How a nanobody loop meets a helical patch on an ArsR-family regulator

The surface at stake here is a small, mixed patch, mostly helical, with a strand residue and a short loop at its edge. Greasy side chains lie in its middle and acidic ones sit around them, so a binder has to satisfy both. The target is an ArsR family transcriptional regulator from the Erythrobacter/Porphyrobacter group, and the sequence shown may be one domain of it. The binder is a nanobody, a single antibody domain that usually binds through three loops, CDR1, CDR2 and CDR3.

Structures and outcomes alike are computed, not measured: the effects on binding are plausible, but they remain predictions, and whether any of these designs really binds is unknown.

Target sequence: MSLAAAAAAQLLTIQRLEVLQLLADQPSGSANDAALCEALNAMSHVVSRDRMRELLFWLQAQGALHVLDLRMSSGMIVATLTERGHDIARGRSRIAGVAAIDGREA
Starting nanobody: QVQLVESGGGLVQVGGSLRLSCVVSGSTFDDSSIGWYRQAPGKRREMVADILRGDFLLYAGSVKGRFTISRDNAKKTSYLQMNNVKPEDTGVYYCRLANDDDYWGQGTQVTVSS

Residues are numbered sequentially along each chain shown. On the target, L22, A31, A35, L36, A39, A42 and M43 supply most of the greasy surface, D25 and E38 the negative charge, and Q26 and P27 the loop. In the starting model, the nanobody reaches them almost entirely with CDR2. Its L52 rests on the target's E38 and A39, F56 fills the space among L22, Q26, A31, A35, L36 and A39, L57 meets Q26 and P27, L58 covers A39 and M43, and Y59 lies against D25. Just past the loop, framework residue K64 forms a salt bridge with D25.

Each round below changes the parent sequence, meaning the best design so far.

Round 1. What if the centre and end of CDR2 change together, with D55Q + F56V + Y59R? In the parent sequence, F56 packs into the greasy centre of the patch, Y59 lies on the target's D25, and D55 only grazes Q26.
Prediction: the combination is predicted to impair binding, and the parent sequence stays. The model finds no reliable placement for the changed loop. One likely reason is that valine offers much less greasy surface than phenylalanine, though the three mutations can't be separated.

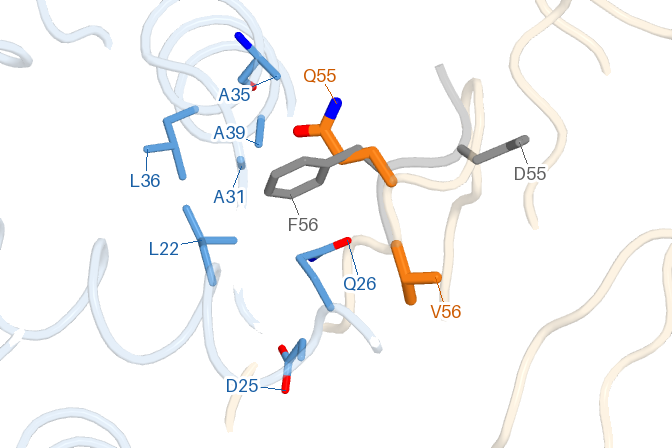
Round 1, D55Q and F56V laid onto the earlier design's pose, with the old side chain gray, the new one orange and target residues including L22, Q26, L36 and A39 blue. Here and below, any dashes link polar atoms that lie close in one sampled model; the description keeps to bonds found in a majority of the models.

Round 2. Can CDR2 take polar side chains at two greasy positions, L52D + F56Q? L52 sits against the target's E38 and A39, and F56 is still the central plug.
Prediction: computed binding goes down sharply, so neither mutation is kept. No trustworthy arrangement at the target emerges. Aspartate brings a negative charge close to the negative E38, which probably repels it, while glutamine swaps a greasy ring for a polar chain.

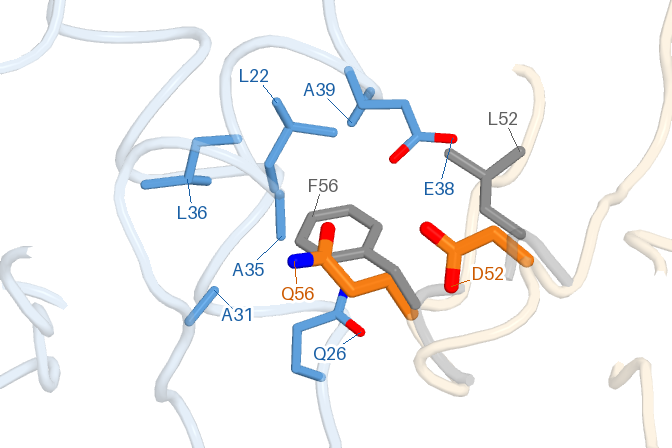
Round 2, L52D and F56Q laid onto the earlier design's pose, near the target's L22, L36, E38 and A39.

Round 3. What do two small residues do at the tip of CDR2, in G54S + D55G? G54 has no steady contact with the target, and D55 only brushes Q26.
Prediction: this pair is predicted to improve binding, and both mutations carry forward into a new parent sequence. S54 now hydrogen-bonds to the target's E38, while G55 touches nothing steadily. The serine's small polar group probably suits the acidic E38, but the loss of a negative charge at 55 may contribute too.

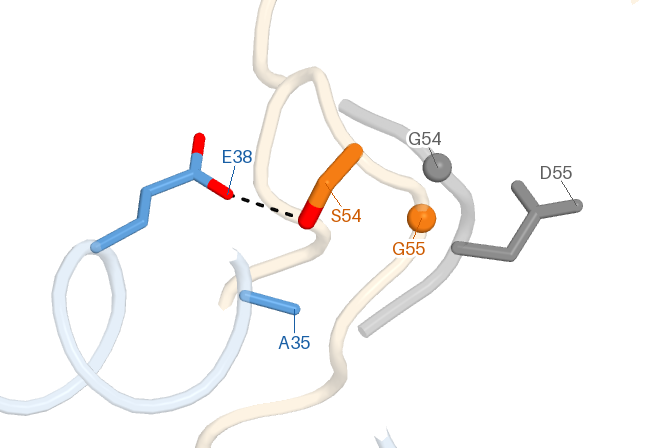
Round 3, G54S and D55G beside the target's A35 and E38.

Round 4. How does the loop respond to R53Y + F56N + Y59I? The backbone of R53 hydrogen-bonds to the target's E38, F56 plugs the greasy centre, and Y59 covers D25.
Prediction: the trio is expected to hurt binding badly, and the parent sequence is unchanged. The loop no longer has a dependable position on the target. Asparagine is short and polar, a poor match for the greasy surroundings of position 56, which is a likely part of the problem.

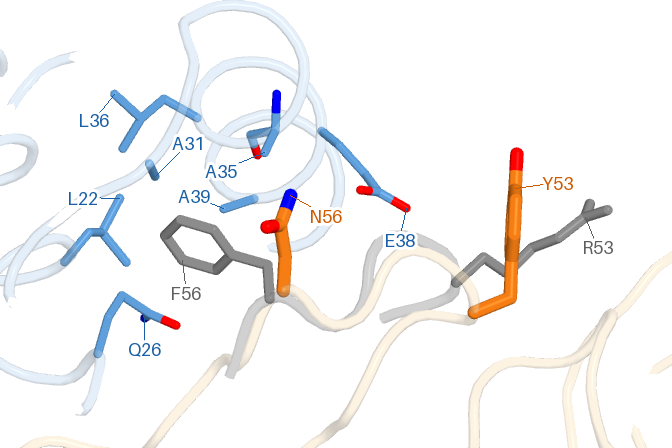
Round 4, R53Y and F56N laid onto the earlier design's pose, near the target's L22, L36, E38 and A39.

Round 5. What follows from S33E + R53S + F56I? S33, in CDR1, has no steady target contact. R53 holds E38 through its backbone, and F56 spreads over L22, Q26, A31, A35, L36 and A39.
Prediction: computed binding goes up, and all three mutations join the parent sequence. S53 keeps the backbone hydrogen bond to the target's E38 and adds one from its side chain. I56 still packs on Q26, A35, L36 and A39 but lets go of L22 and A31. Nearby, S54 now rests on A35 and L57 on Q26. The extra polar link to E38 is a plausible source of the gain; E33 touches nothing, so its share is unclear.

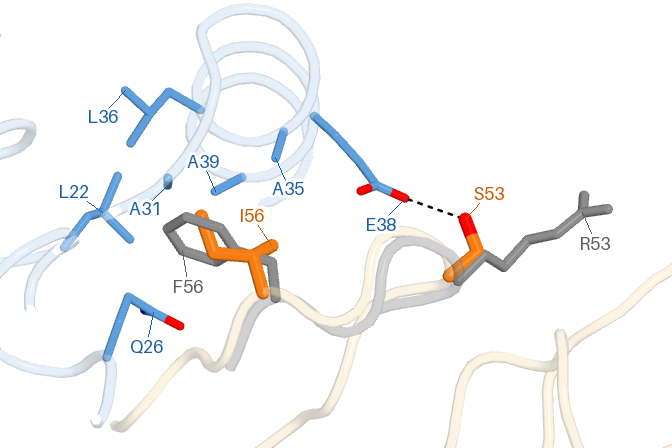
Round 5, R53S and F56I, with target residues including Q26, A35, L36 and E38.

Round 6. Does the loop tolerate S54P + I56L? S54 packs on the target's A35 and hydrogen-bonds to E38 through both backbone and side chain, while I56 occupies the greasy centre.
Prediction: binding is predicted to suffer heavily, and the parent sequence holds. The modelled interface loses its definition. Proline has no hydroxyl to replace serine's, so the side-chain link to E38 can't form, which probably matters here.

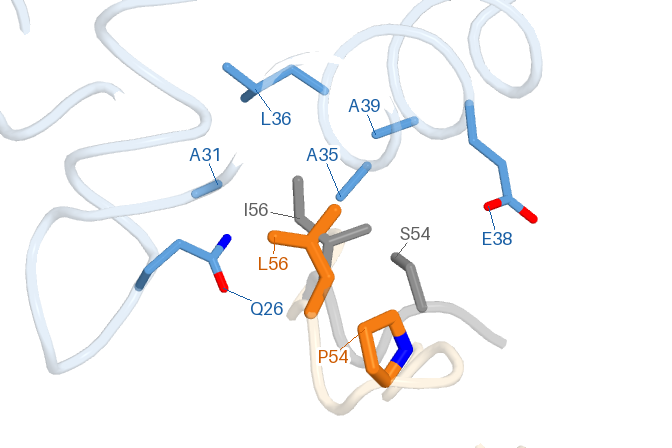
Round 6, S54P and I56L, near the target's A35, L36, E38 and A39.

Round 7. What about S53N + L57D, one polar swap and one greasy-to-acidic swap? S53 hydrogen-bonds to the target's E38 through backbone and side chain. L57 packs on Q26 and P27, and its backbone hydrogen-bonds to Q26.
Prediction: a large loss of binding is expected, and neither mutation is kept. The variant has no convincing pose. Aspartate places a charge where leucine had greasy contact with P27, a likely penalty, though asparagine's part can't be ruled out.

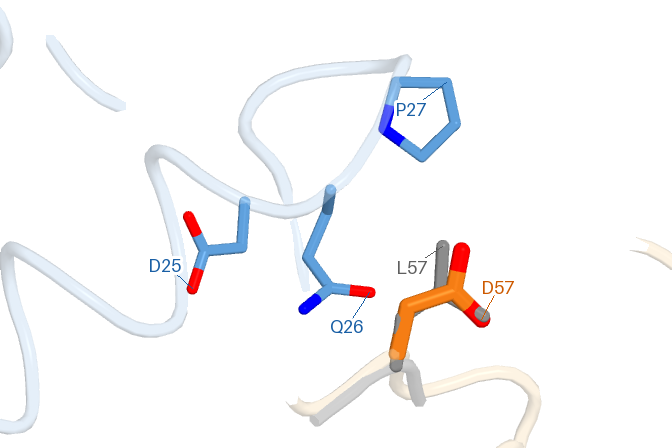
Round 7, L57D laid onto the earlier design's pose, beside the target's D25, Q26 and P27.

Round 8. What if glycine and phenylalanine return, as S54G + I56F? S54 contributes contacts with the target's A35 and E38, and I56 packs on Q26, A35, L36 and A39.
Prediction: the pair is predicted to impair binding strongly, so the parent sequence remains. F56 does recover L22 and A31, yet G54 holds nothing steadily and L57 no longer packs on Q26. The wider greasy coverage apparently doesn't make up for losing the serine's polar contacts.

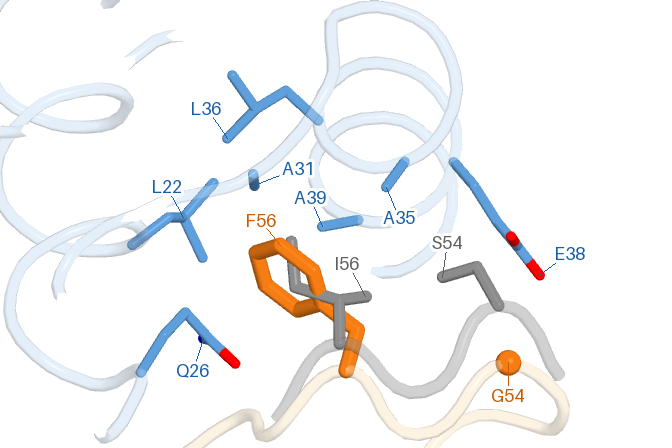
Round 8, S54G and I56F, with target residues including L22, A31, A35 and E38.

Round 9. Can residues away from the contact surface matter, as in D31G + A98K + D101G? D31 is in CDR1, while A98 and D101 are in CDR3. None has a steady contact with the target.
Prediction: the combination is expected to help, and all three mutations enter the parent sequence. The new residues don't touch the target steadily either, so the contacts give no explanation. Together they make the nanobody less negative, which could ease its approach to an acidic patch, but that is only a guess.

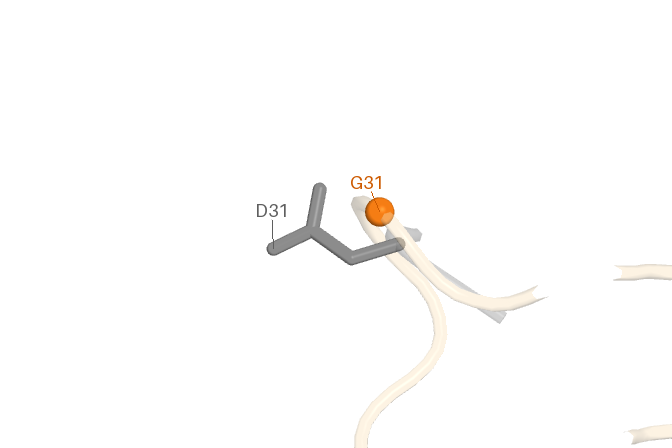
Round 9, D31G, with no target residue close enough to be drawn.

Round 10. Is there room for a big ring near E38, in L52W + S54N? L52 packs on the target's E38 and A39, and S54 combines contact with A35 and hydrogen bonds to E38.
Prediction: computed binding falls steeply, and the parent sequence stays. The loop can't be placed with confidence. Tryptophan is much bulkier than leucine and may not fit beside A39, although the larger side chain at 54 could be at fault as well.

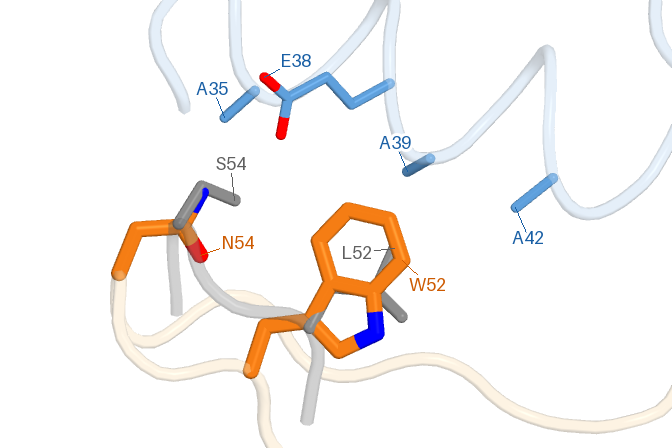
Round 10, L52W and S54N, near the target's A35, E38, A39 and A42.

Round 11. Are close relatives and an added charge acceptable, in L52I + S53A + Y59R? L52 packs on the target's E38 and A39, S53 hydrogen-bonds to E38, and Y59 covers D25.
Prediction: binding is predicted to drop a long way, and nothing is carried forward. I52 keeps its predecessor's contacts and R59 gains a salt bridge with D25, but A53 hardly meets E38. S54 also loses its backbone hydrogen bond to E38, I56 leaves L36, and K64 no longer packs on D25. Alanine can't form serine's side-chain hydrogen bond, a probable cost that the new salt bridge doesn't cover.

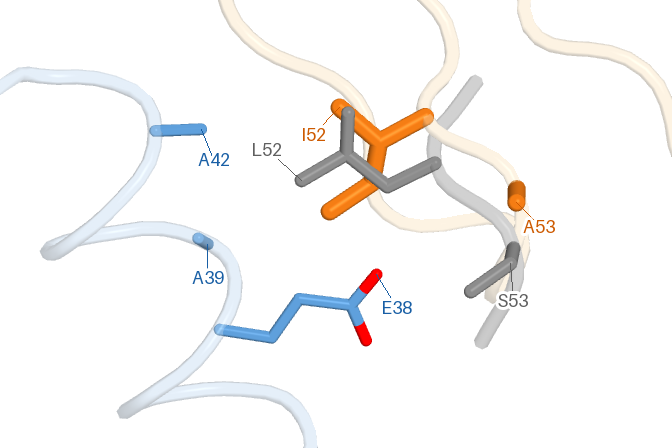
Round 11, L52I and S53A, near the target's E38, A39 and A42.

Round 12. How does D30E + S54G + I56L fare? D30, in CDR1, has no steady target contact. S54 touches the target's A35 and E38, and I56 packs on Q26, A35, L36 and A39.
Prediction: this set is expected to hurt binding, so the parent sequence stands. G54 keeps only the backbone hydrogen bond to E38. L56 gains L22 and A31 but gives up A39. The missing hydroxyl at 54 is a reasonable suspect, though leucine's shifted contacts may also count.

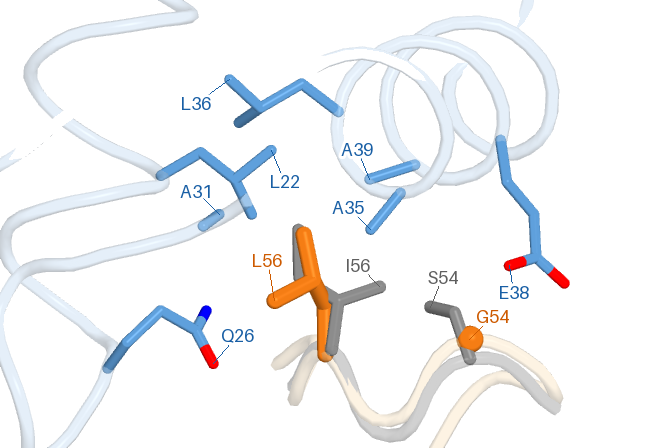
Round 12, S54G and I56L, with target residues including L22, A35, E38 and A39.

Round 13. What if the tip of the loop becomes S54G + G55D + I56F? S54 links to the target's E38 and packs on A35, G55 has no steady contact, and I56 fills the greasy centre.
Prediction: computed binding goes down by a large margin, leaving the parent sequence as it was. F56 again reaches L22 and A31, but D55 only skims Q26, G54 makes no lasting contact, and S53 loses its backbone hydrogen bond to E38. Weaker polar contact with E38 probably outweighs the broader greasy coverage.

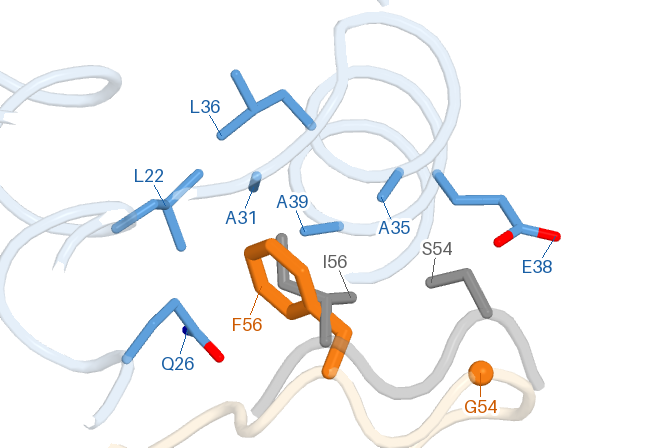
Round 13, S54G and I56F, with target residues including L22, A31, A35 and E38.

Round 14. Does CDR2 accept L52P + S54T + Y59F? L52 packs on the target's E38 and A39, S54 reaches A35 and E38, and Y59 lies on D25.
Prediction: the trio is predicted to weaken binding greatly, and the parent sequence is retained. T54 keeps a side-chain hydrogen bond to E38 and F59 still covers D25. P52, however, makes only slight contact with E38, S53 loses its hydrogen bonds there, and I56 leaves Q26. Proline has less greasy side chain than leucine, a likely contributor to the poorer fit.

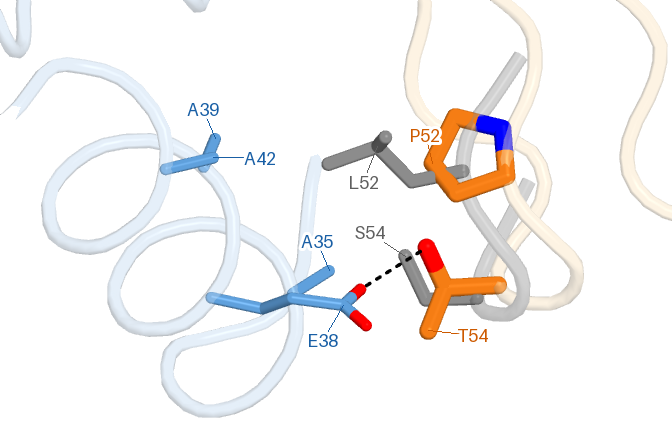
Round 14, L52P and S54T, near the target's A35, E38, A39 and A42.

Round 15. Could a positive charge near E38 work alongside two aromatic rings, in L52K + I56F + L57F? L52 packs on the target's E38 and A39, I56 on the greasy centre, and L57 on Q26 and P27.
Prediction: a severe loss of binding is expected, and none of the three is kept. F56 covers more of the patch, and F57 keeps P27 and the backbone hydrogen bond to Q26. Yet K52 finds no steady partner, S53 loses its hydrogen bonds to E38, and S54 leaves A35. Opposite charge alone seems not to replace leucine's greasy contact.

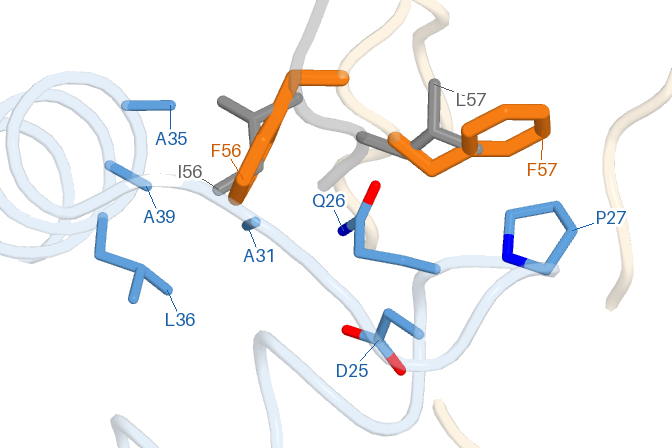
Round 15, I56F and L57F, with target residues including Q26, P27, L36 and A39.

Round 16. What happens with L52D + I56V + L58H? These positions face, in turn, the target's E38 and A39, its greasy centre, and its A39 and M43.
Prediction: binding is predicted to be strongly impaired, and the parent sequence does not change. The model leaves the variant without a secure footing. The likely trouble is a thinner greasy surface overall, with a charge at 52, a smaller side chain at 56 and a polar ring at 58.

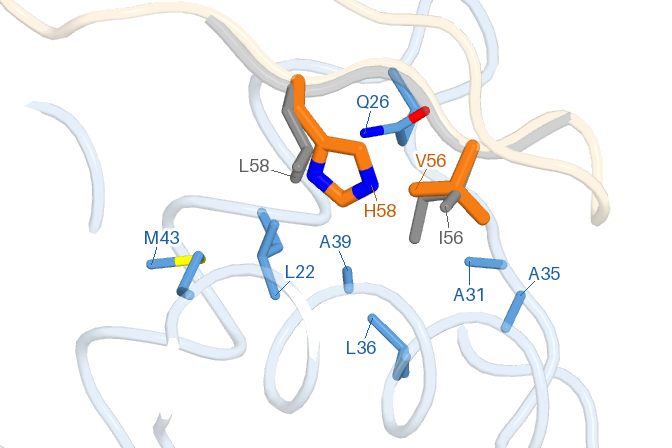
Round 16, I56V and L58H laid onto the earlier design's pose, near the target's L22, L36, A39 and M43.

Round 17. Is the loop any more accommodating to L52K + L57H + Y59N? L52 packs on the target's E38 and A39, L57 on Q26 and P27, and Y59 on D25.
Prediction: computed binding drops heavily, so the parent sequence is kept. K52 now packs on E38 but not A39. H57 keeps its backbone hydrogen bond to Q26 and its contact with P27, and N59 still meets D25. S53 loses its hydrogen bonds to E38, and S54 leaves A35. Here too, lysine's charge probably can't stand in for leucine's greasy contact with A39.

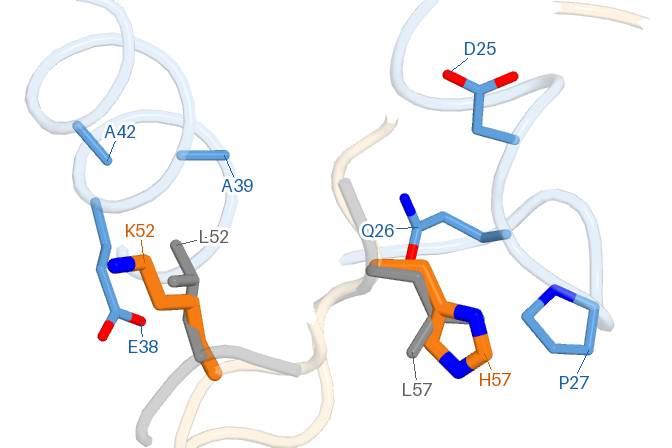
Round 17, L52K and L57H, with target residues including Q26, P27, E38 and A39.

Round 18. What if the greasy centre is left alone and the changes are D30E + S32A + S54G? D30 and S32, both in CDR1, have no steady target contact, whereas S54 touches A35 and E38.
Prediction: the set is expected to hurt, and the parent sequence survives intact. G54 retains its backbone hydrogen bond to E38 but loses the side-chain one and the contact with A35, and L58 moves off A39. Losing serine's hydroxyl is the most visible change, though the CDR1 mutations may play a part.

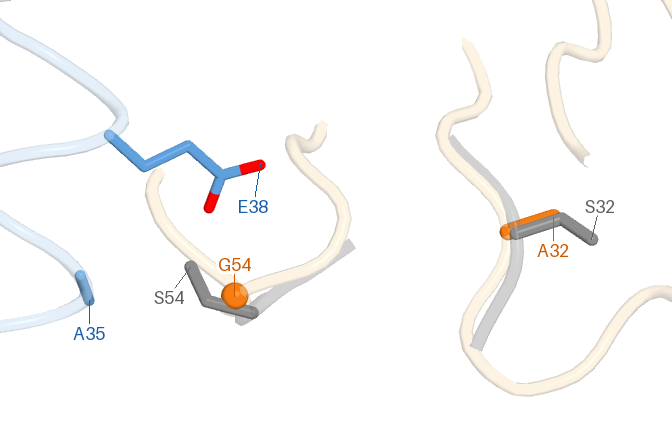
Round 18, S32A and S54G, near the target's A35 and E38.

Round 19. Can two greasy positions take rings with polar groups, in I56Y + L58H? I56 packs on the target's Q26, A35, L36 and A39, and L58 on A39 and M43.
Prediction: the pair is predicted to damage binding severely, and the parent sequence is unchanged. No dependable pose results. Both replacements put polar groups where the parent has purely greasy side chains, which probably suits this surface poorly.

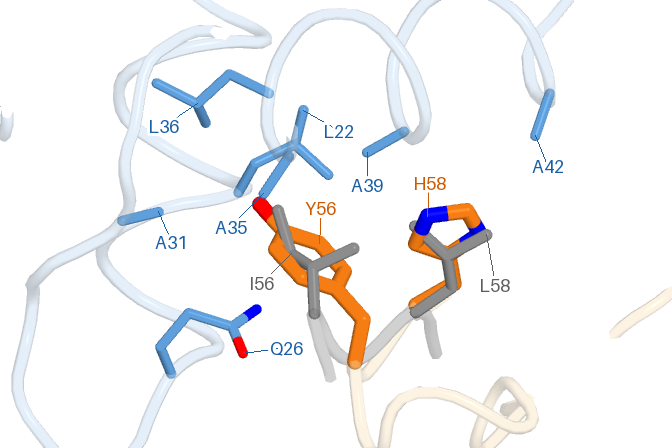
Round 19, I56Y and L58H, with target residues including L22, L36, A39 and A42.

The overall best is therefore the parent sequence set in round 9. It carries D31G, S33E, R53S, G54S, D55G, F56I, A98K and D101G, and its predicted binding is far better than that of the starting nanobody.

Final nanobody: QVQLVESGGGLVQVGGSLRLSCVVSGSTFDGSEIGWYRQAPGKRREMVADILSSGILLYAGSVKGRFTISRDNAKKTSYLQMNNVKPEDTGVYYCRLKNDGDYWGQGTQVTVSS

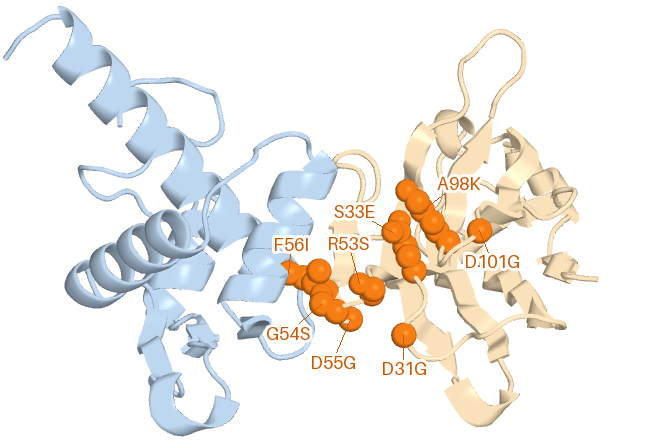
The whole final complex, with the target pale blue, the binder pale orange, and the side chains that differ from the start shown as orange spheres.

What does this target want from a binder? The predictions favor a CDR2 that is greasy on its flanks and in its centre, with small polar residues where it meets the target's E38. Mutations always came in groups, so these lessons describe patterns, not proven single effects.

At 52, leucine is the safest choice. Every replacement tried, whether charged, bulky or closely related, belongs to a losing combination, and even isoleucine's preserved contacts don't rescue its round. At 53 and 54, the predictions favor serine, whose small side chain can hydrogen-bond to E38. Glycine at 54 recurs in losing sets, and threonine loses in its set despite keeping a hydrogen bond. At 55, glycine accompanies a gain, while aspartate and glutamine offer no clear benefit.

Position 56 needs a greasy side chain of suitable size. Isoleucine does best here; polar residues and valine fare poorly in their combinations, and phenylalanine's wider reach does not guarantee better predicted binding. Leucine is favored at 57 and 58, against Q26 and P27 and against A39 and M43. Tyrosine is worth keeping at 59 beside D25, since even an arginine that forms a salt bridge there sits in a losing set. K64, never changed, keeps its own salt bridge with D25.

Avoid acidic residues at 52 and 57, and don't expect a new charge or a larger ring to make up for lost contacts elsewhere. The gain from the CDR1 and CDR3 changes of round 9 is worth keeping, but its cause remains open.